Engineer: Which surface does the binder cover on this target, a CsbD-like domain-containing protein from Lapidilactobacillus dextrinicus?

The target sequence is: MMTSDKRKAATEDKFVGQVKEAEGKANGDTTQELQGKAKILKGKAKEKLADVEDAVEEVADKIVETFDHPEQ

The starting design, a 90-residue minibinder, is: SYLSKSTRKTLKKIFRRIYYRLRDDLYDIANEILSLGLYSKDEVRAVVAQGVSDIEDVLDDTSLTARETADGIVIEARKALNNLMDVIDA

A model of the two together, with the target as the first chain:
């Protein structure tokens, strides 16, 4: 899965979670409200994973550039 | 090669900075999960501690090349975050 796809999934989870939280609060449904908050946290976790993958990919590109020296 | 050694040391420093940020973020997310009052403190903390330990073991493993370290960080970070998301879904 591309990191851009993971960021889209994270944004969707946050949005759905925000809607679910608001509906739960409006209806006095504490379980739904908290499930909405948990969904927002899933989106946050997915975003952090994408951040780590991007950071490591950038460093991995430097590894290829570095090991371009002749050792063969 | 000597260039590879110097660059490998520099790259491992960068990986360690990435790890510190990831570790802090994992604990921050875990604390937010626990603040909801829906989840076991022991289970959430164990998942984070294990993930942090696994990533740190990759960084501390001097037998790994820089590429192996990079791959290991991604693998263990993905595992740790998936385990946290599984706790939320449980």
């Amino acid at each position: 899965m591309m990191t851009s796809d993971k960021r889209k999934a994270a944004t969707e989870d946050k949005f759905v979670g925000q809607v679910k939280e608001a509906e739960g609060k409006a209806n006095g449904d504490t379980t739904q409200e908290l499930q909405g908050k948990a969904k927002i946290l899933k989106g946050k976790a997915k975003e952090k994973l994408a951040d780590v993958e991007d950071a490591v990919e950038e460093v991995a590109d430097k590894i290829v550039e570095t090991f371009d020296h002749p050792e063969q | 090669s000597y260039l590879s050694k110097s660059t490998r040391k520099t790259l491992k420093k960068i990986f360690r900075r990435i790890y510190y940020r990831l570790r802090d973020d994992l604990y921050d997310i875990a604390n937010e999960i626990l603040s909801l009052g829906l989840y076991s403190k022991d289970e959430v903390r164990a998942v984070v501690a294990q993930g942090v330990s696994d990533i740190e073991d990759v960084l501390d493993d001097t037998s790994l090349t820089a590429r192996e370290t990079a791959d290991g960080i991604v693998i263990e970070a993905r595992k740790a975050l998936n385990n946290l998301m599984d706790v939320i879904d449980a």

Analyst: It covers a helical stretch running roughly from target L34 to I63, where small and branched hydrophobic residues alternate with charged ones, many of them lysines. The binder lays its first and third helices and a loop along it. All structures and outcomes here come from a prediction model rather than measurement, so real binding may differ.

Engineer: Take R8M/A66V. Binder R8 has no lasting contact, and A66, in helix 3, rests on target I63.

Analyst: Predicted affinity holds steady, so the starting design remains the baseline. V66 reaches target A60 as well as I63, and binder F15 also meets A60, while M8 stays uninvolved. There seems to be room for valine, but little reward.

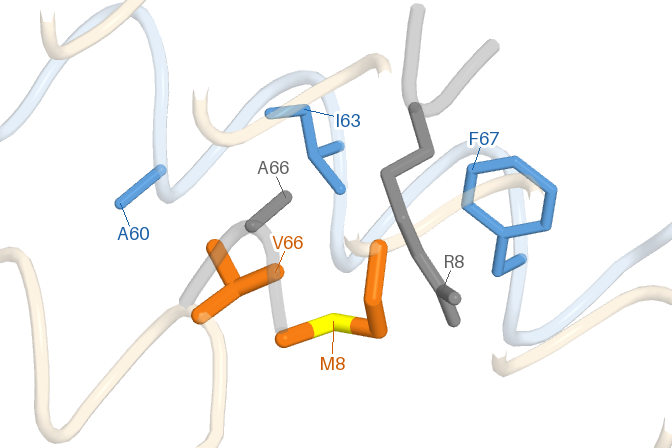
A66V and R8M are shown with target A60, I63 and F67, with old side chains gray, new ones orange and target residues blue. Only one of the repeated predictions is pictured each time, with dashes for its possible hydrogen bonds; the text counts only contacts that most of the models share.

Engineer: What about D25E/L38F? Binder D25, in helix 1, forms a salt bridge with target K48, and loop residue L38 touches target L34.

Analyst: This design scores level with the baseline and is set aside. E25 keeps the bridge and F38 keeps L34, so the larger side chains probably just do the same jobs.

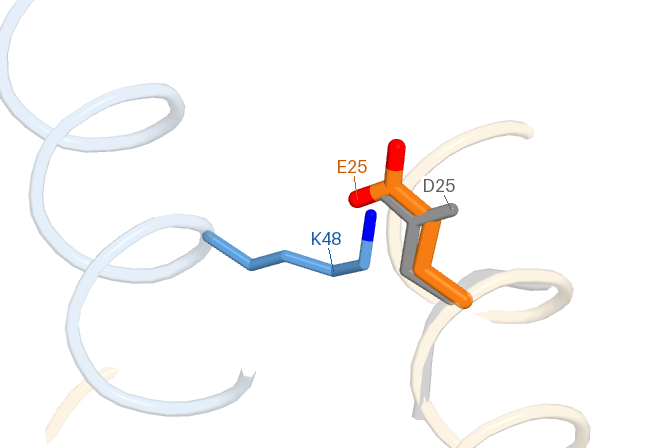
D25E is shown with target K48.

Engineer: I73V/R78K changes helix 3. Binder I73 grazes target V52 and V56, while R78 lies against target L49 and pairs with E53, close to the like charge of K6.

Analyst: Predicted affinity is about the same, and neither edit is kept. V73 only brushes V56. Lysine preserves both the E53 bridge and the possible repulsion from K6, which may explain the tie.

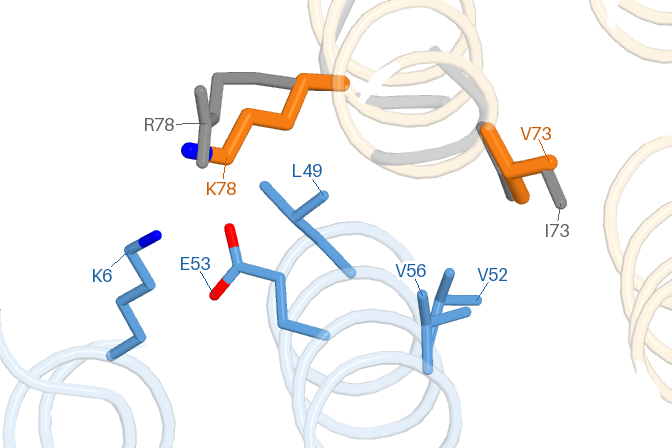
R78K and I73V are shown with target K6, L49, V52, E53 and V56.

Engineer: And A70W/I88Q, in the same helix? Binder A70 just reaches target V56, and I88 sits against target A38 and K42.

Analyst: Predicted affinity falls, and both are dropped. The model cannot place this binder reliably, so there are no new contacts to interpret. Tryptophan may crowd the interface, or polar glutamine may spoil a hydrophobic contact, but the two effects cannot be separated.

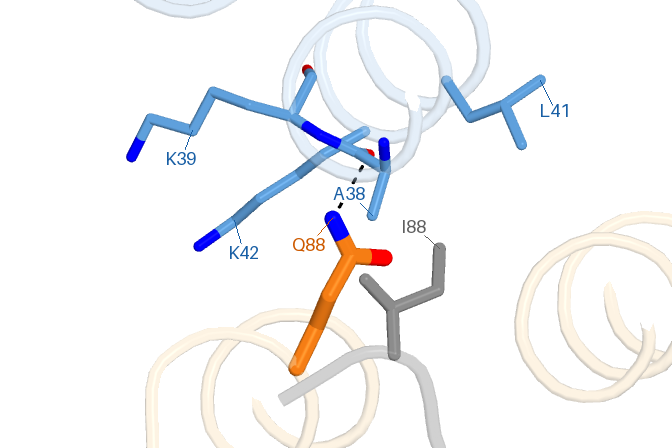
I88Q is shown with target A38, K39, L41 and K42.

Engineer: In S1Y/L36I, binder S1 is at the chain's tip, grazing target E71, and loop residue L36 covers target K37, A38 and L41.

Analyst: It ties with the baseline, which stays. I36 keeps those neighbors and adds target L34, while Y1 finds no regular partner. Isoleucine apparently serves much as leucine does here.

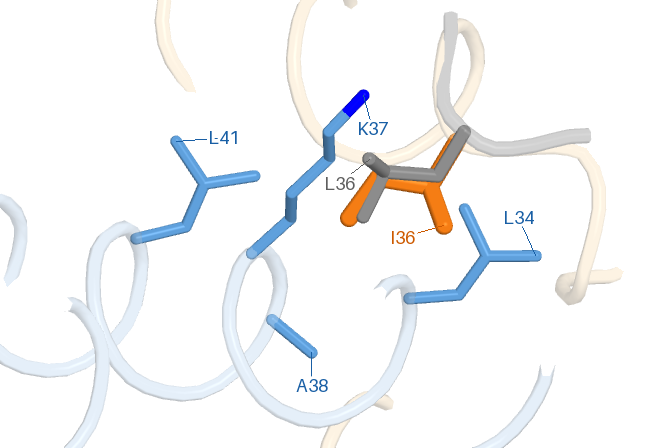
L36I is shown with target L34, K37, A38 and L41.

Engineer: L36D/D89V puts a charge in that same loop position and removes the salt bridge from binder D89, at the end of helix 3, to target K42. What follows?

Analyst: No real change in predicted affinity, so nothing carries forward. D36 trades hydrophobic contact for a bridge to target K37, and V89 only skims target A38 and K42. One ion pair may compensate for the other.

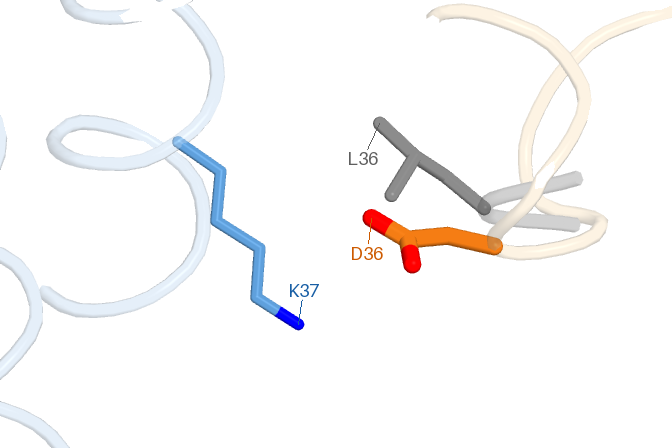
L36D is shown with target K37, with the old binder overlaid on the new pose.

Engineer: How does L3T/L11F fare? Binder L3, in the opening loop, has no consistent contact, and L11, in helix 1, leans on target I63.

Analyst: It scores alongside the baseline and is not retained. T3 remains free and F11 still meets I63, so the aromatic ring seems to add nothing useful.

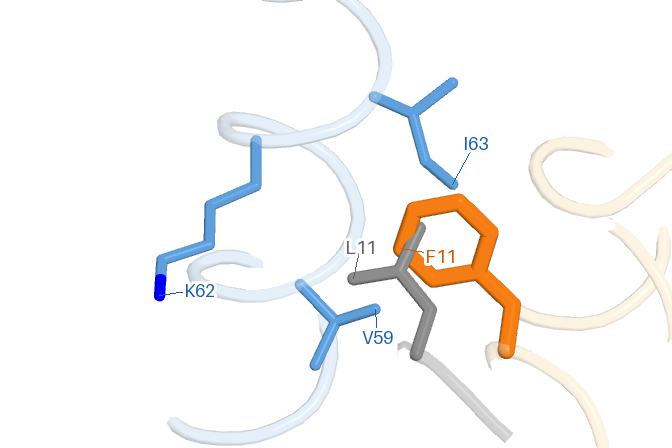
L11F is shown with target V59, K62 and I63.

Engineer: L11I/A70V puts branched side chains at that I63 contact and at the alanine near target V56.

Analyst: Predicted affinity stays put, as does the baseline. I11 touches target I63 and F67, and V70 settles against V56 and A60, but binder I18 loses target A55. A modest enlargement at position 70 looks tolerable, though added contacts need not mean a better design.

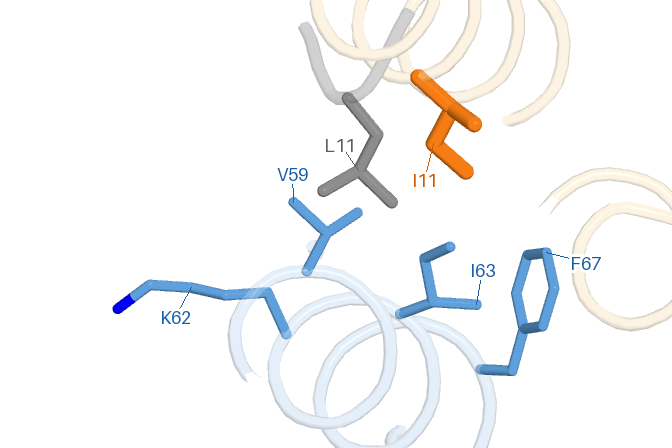
L11I is shown with target V59, K62, I63 and F67.

Engineer: S1D/I29E adds acids at the tip, near target E71, and in helix 1, where binder I29 contacts target A45.

Analyst: The design scores about even and is left behind. D1 has no stable partner, and E29 only brushes target L41, K44 and A45. The starting pose may depend little on isoleucine there.

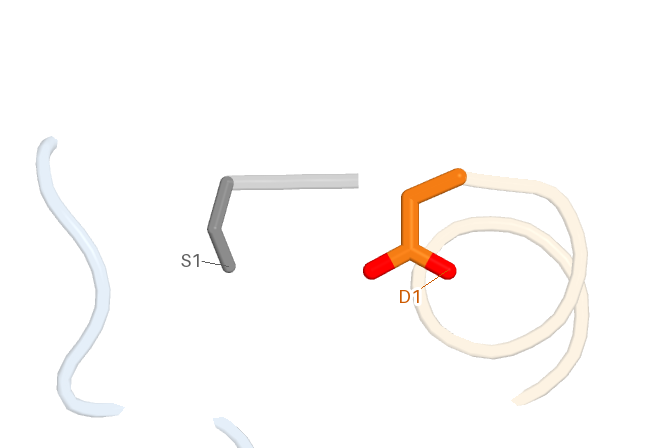
S1D is shown with the old binder overlaid on the new pose and no target residue near enough to draw.

Engineer: What of S4A/L11I? Binder S4 is an uninvolved loop residue, and L11 is again the contact with target I63.

Analyst: Predicted affinity is essentially unchanged, so neither is adopted. A4 stays uninvolved and I11 holds I63. Leucine, isoleucine and phenylalanine all appear adequate at this position.

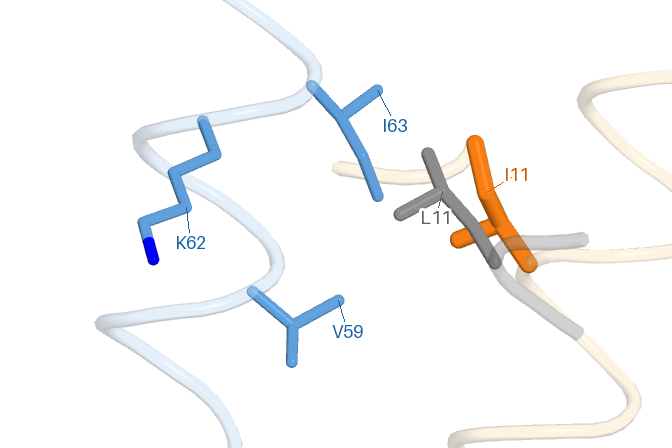
L11I is shown with target V59, K62 and I63.

Engineer: L38Y/R78T alters the loop contact with target L34 and the arginine that touches target L49 and bridges to E53.

Analyst: It scores on a par with the baseline and goes no further. Y38 keeps L34, and T78 keeps L49 but loses the bridge. It also removes the positive charge near target K6, which might offset that loss.

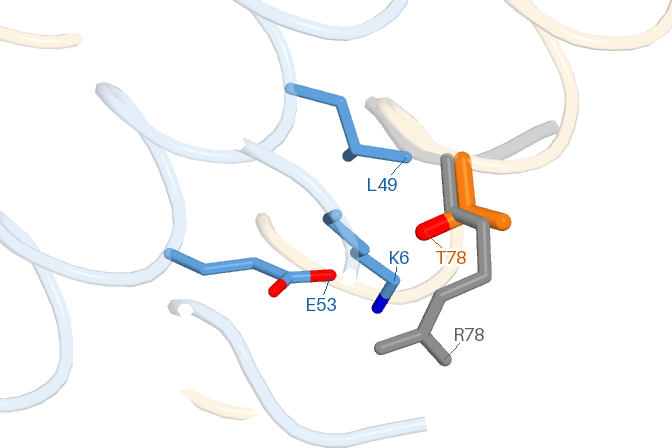
R78T is shown with target K6, L49 and E53.

Engineer: Now S1N/I18L. Binder S1 grazes target E71, and I18, in helix 1, lies against target A55 and V56.

Analyst: Predicted affinity rises, and this becomes the baseline. Yet N1 has no regular contact, L18 only skims A55 and V56, and binder I29 loses target A45. The contacts don't explain the gain. Leucine generally suits helices better than isoleucine, which could help, but neither edit is isolated.

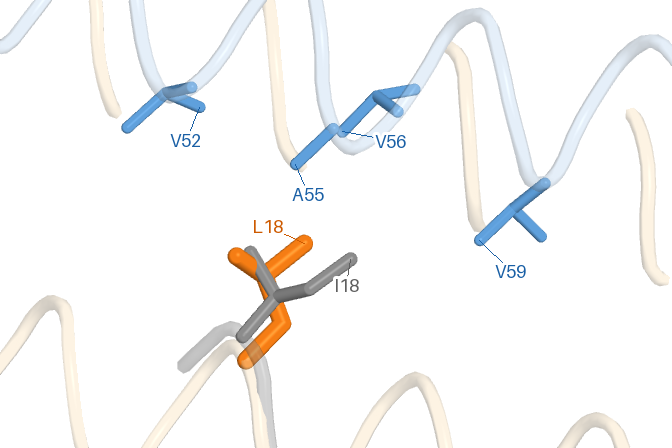
I18L is shown with target V52, A55, V56 and V59.

Engineer: On that baseline comes Y27I/I33E. Binder Y27, in helix 1, has no lasting contact, and I33, in the following loop, lightly touches target L41.

Analyst: This design scores far above the baseline and replaces it. I27 stays off the target, while E33 lies against L41, presumably through its carbon chain, with no salt bridge. The binder also repositions: N1 hydrogen-bonds to the backbone of target F67, L3 meets F67, and F15 reaches target V56. Some contacts go, including binder L38 with target L34. The gain probably reflects this new fit, which either edit could encourage.

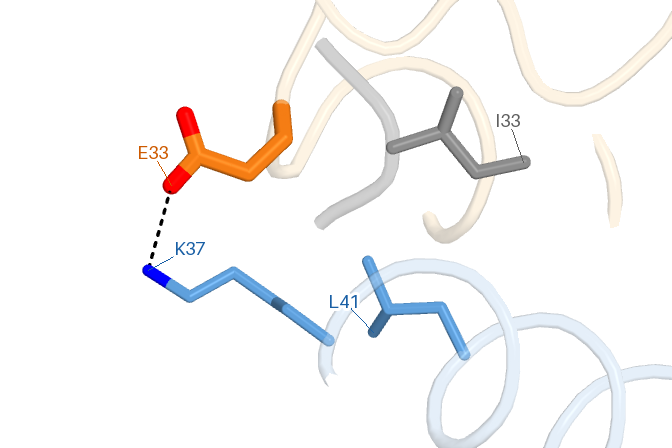
I33E is shown with target K37 and L41.

Engineer: Then L18I/E33A? Binder L18 now sits against target V52 and A55, and E33 against target L41.

Analyst: Predicted affinity falls sharply, so both edits are discarded. I18 keeps only A55, and A33 hardly reaches L41. The binder moves again, losing the N1 hydrogen bond and the F15 contact with target V56, while binder L38 returns to target L34. That resembles a partial return to the earlier arrangement, suggesting that L18, E33 or both support the newer one.

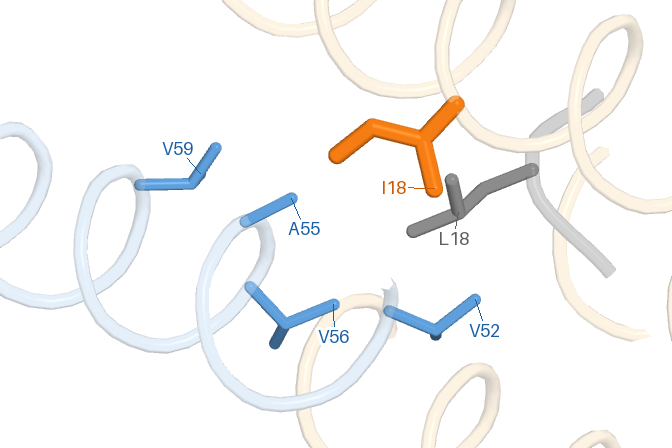
L18I is shown with target V52, A55, V56 and V59.

Engineer: M85K/I88Q changes the end of helix 3. Binder M85 touches target K6, K46 and L49. I88 lies against target K42, A45, K46 and L49, with a backbone hydrogen bond to K42.

Analyst: It scores below the baseline and is not kept. Both new side chains make only glancing contact, and binder L81 loses target L49. This patch of leucine, alanine and lysine stems probably prefers nonpolar partners, and K85 brings positive charge among lysines. Both designs containing I88Q fare worse, though it never appears alone.

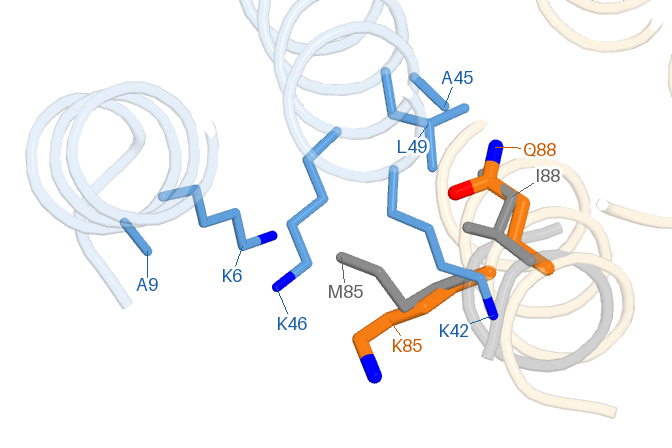
I88Q and M85K are shown with target K6, A9, K42, A45, K46 and L49.

Engineer: Consider L22I/D89F. Binder L22, in helix 1, nestles against target K48, L49 and V52. D89 now bridges to target K46, near the like charge of D13.

Analyst: Predicted affinity falls, leaving the baseline in place. I22 keeps the same neighbors, but binder Y19 loses target V52 and V56. F89 rests on target K42 and K46 without the bridge. Altered helix packing or the lost ion pair could be responsible, although D89V is tolerated alongside L36D in the earlier pose.

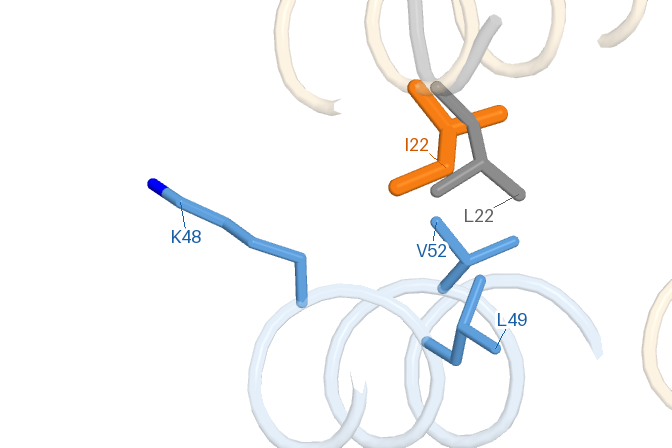
L22I is shown with target K48, L49 and V52.

Engineer: Which design is best overall?

Analyst: The one carrying S1N/I18L/Y27I/I33E, which scores far above the start and has a confidently predicted interface.

Its sequence is: NYLSKSTRKTLKKIFRRLYYRLRDDLIDIANEELSLGLYSKDEVRAVVAQGVSDIEDVLDDTSLTARETADGIVIEARKALNNLMDVIDA

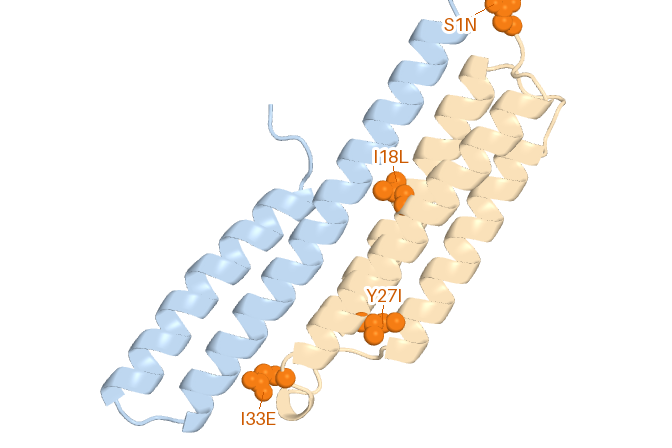
The final complex is shown with the target pale blue, the binder pale orange and side chains that differ from the start as orange spheres.

Engineer: So what does this target want from a binder?

Analyst: The predictions favor a long hydrophobic face with charges along its edges. Binder L11, F15, L18, Y19 and L22 cover the target's strip from L49 through V52, A55, V56 and V59 to I63. Binder L81, M85 and I88 gather around target L49 and the neighboring lysine stems, while the binder's opening residues meet target F67. At the edges, binder acids D25, E32 and D89 pair with target K48, K44 and K46, and R78 pairs with target E53 and E57.

They also favor keeping N1 with L18 and I27 with E33, although the gains belong to pairs of edits. Simply enlarging side chains brings no predicted benefit. With the same caution about pairs, avoid polar residues at binder positions 85 and 88, tryptophan at 70, L18I with E33A, and L22I with D89F.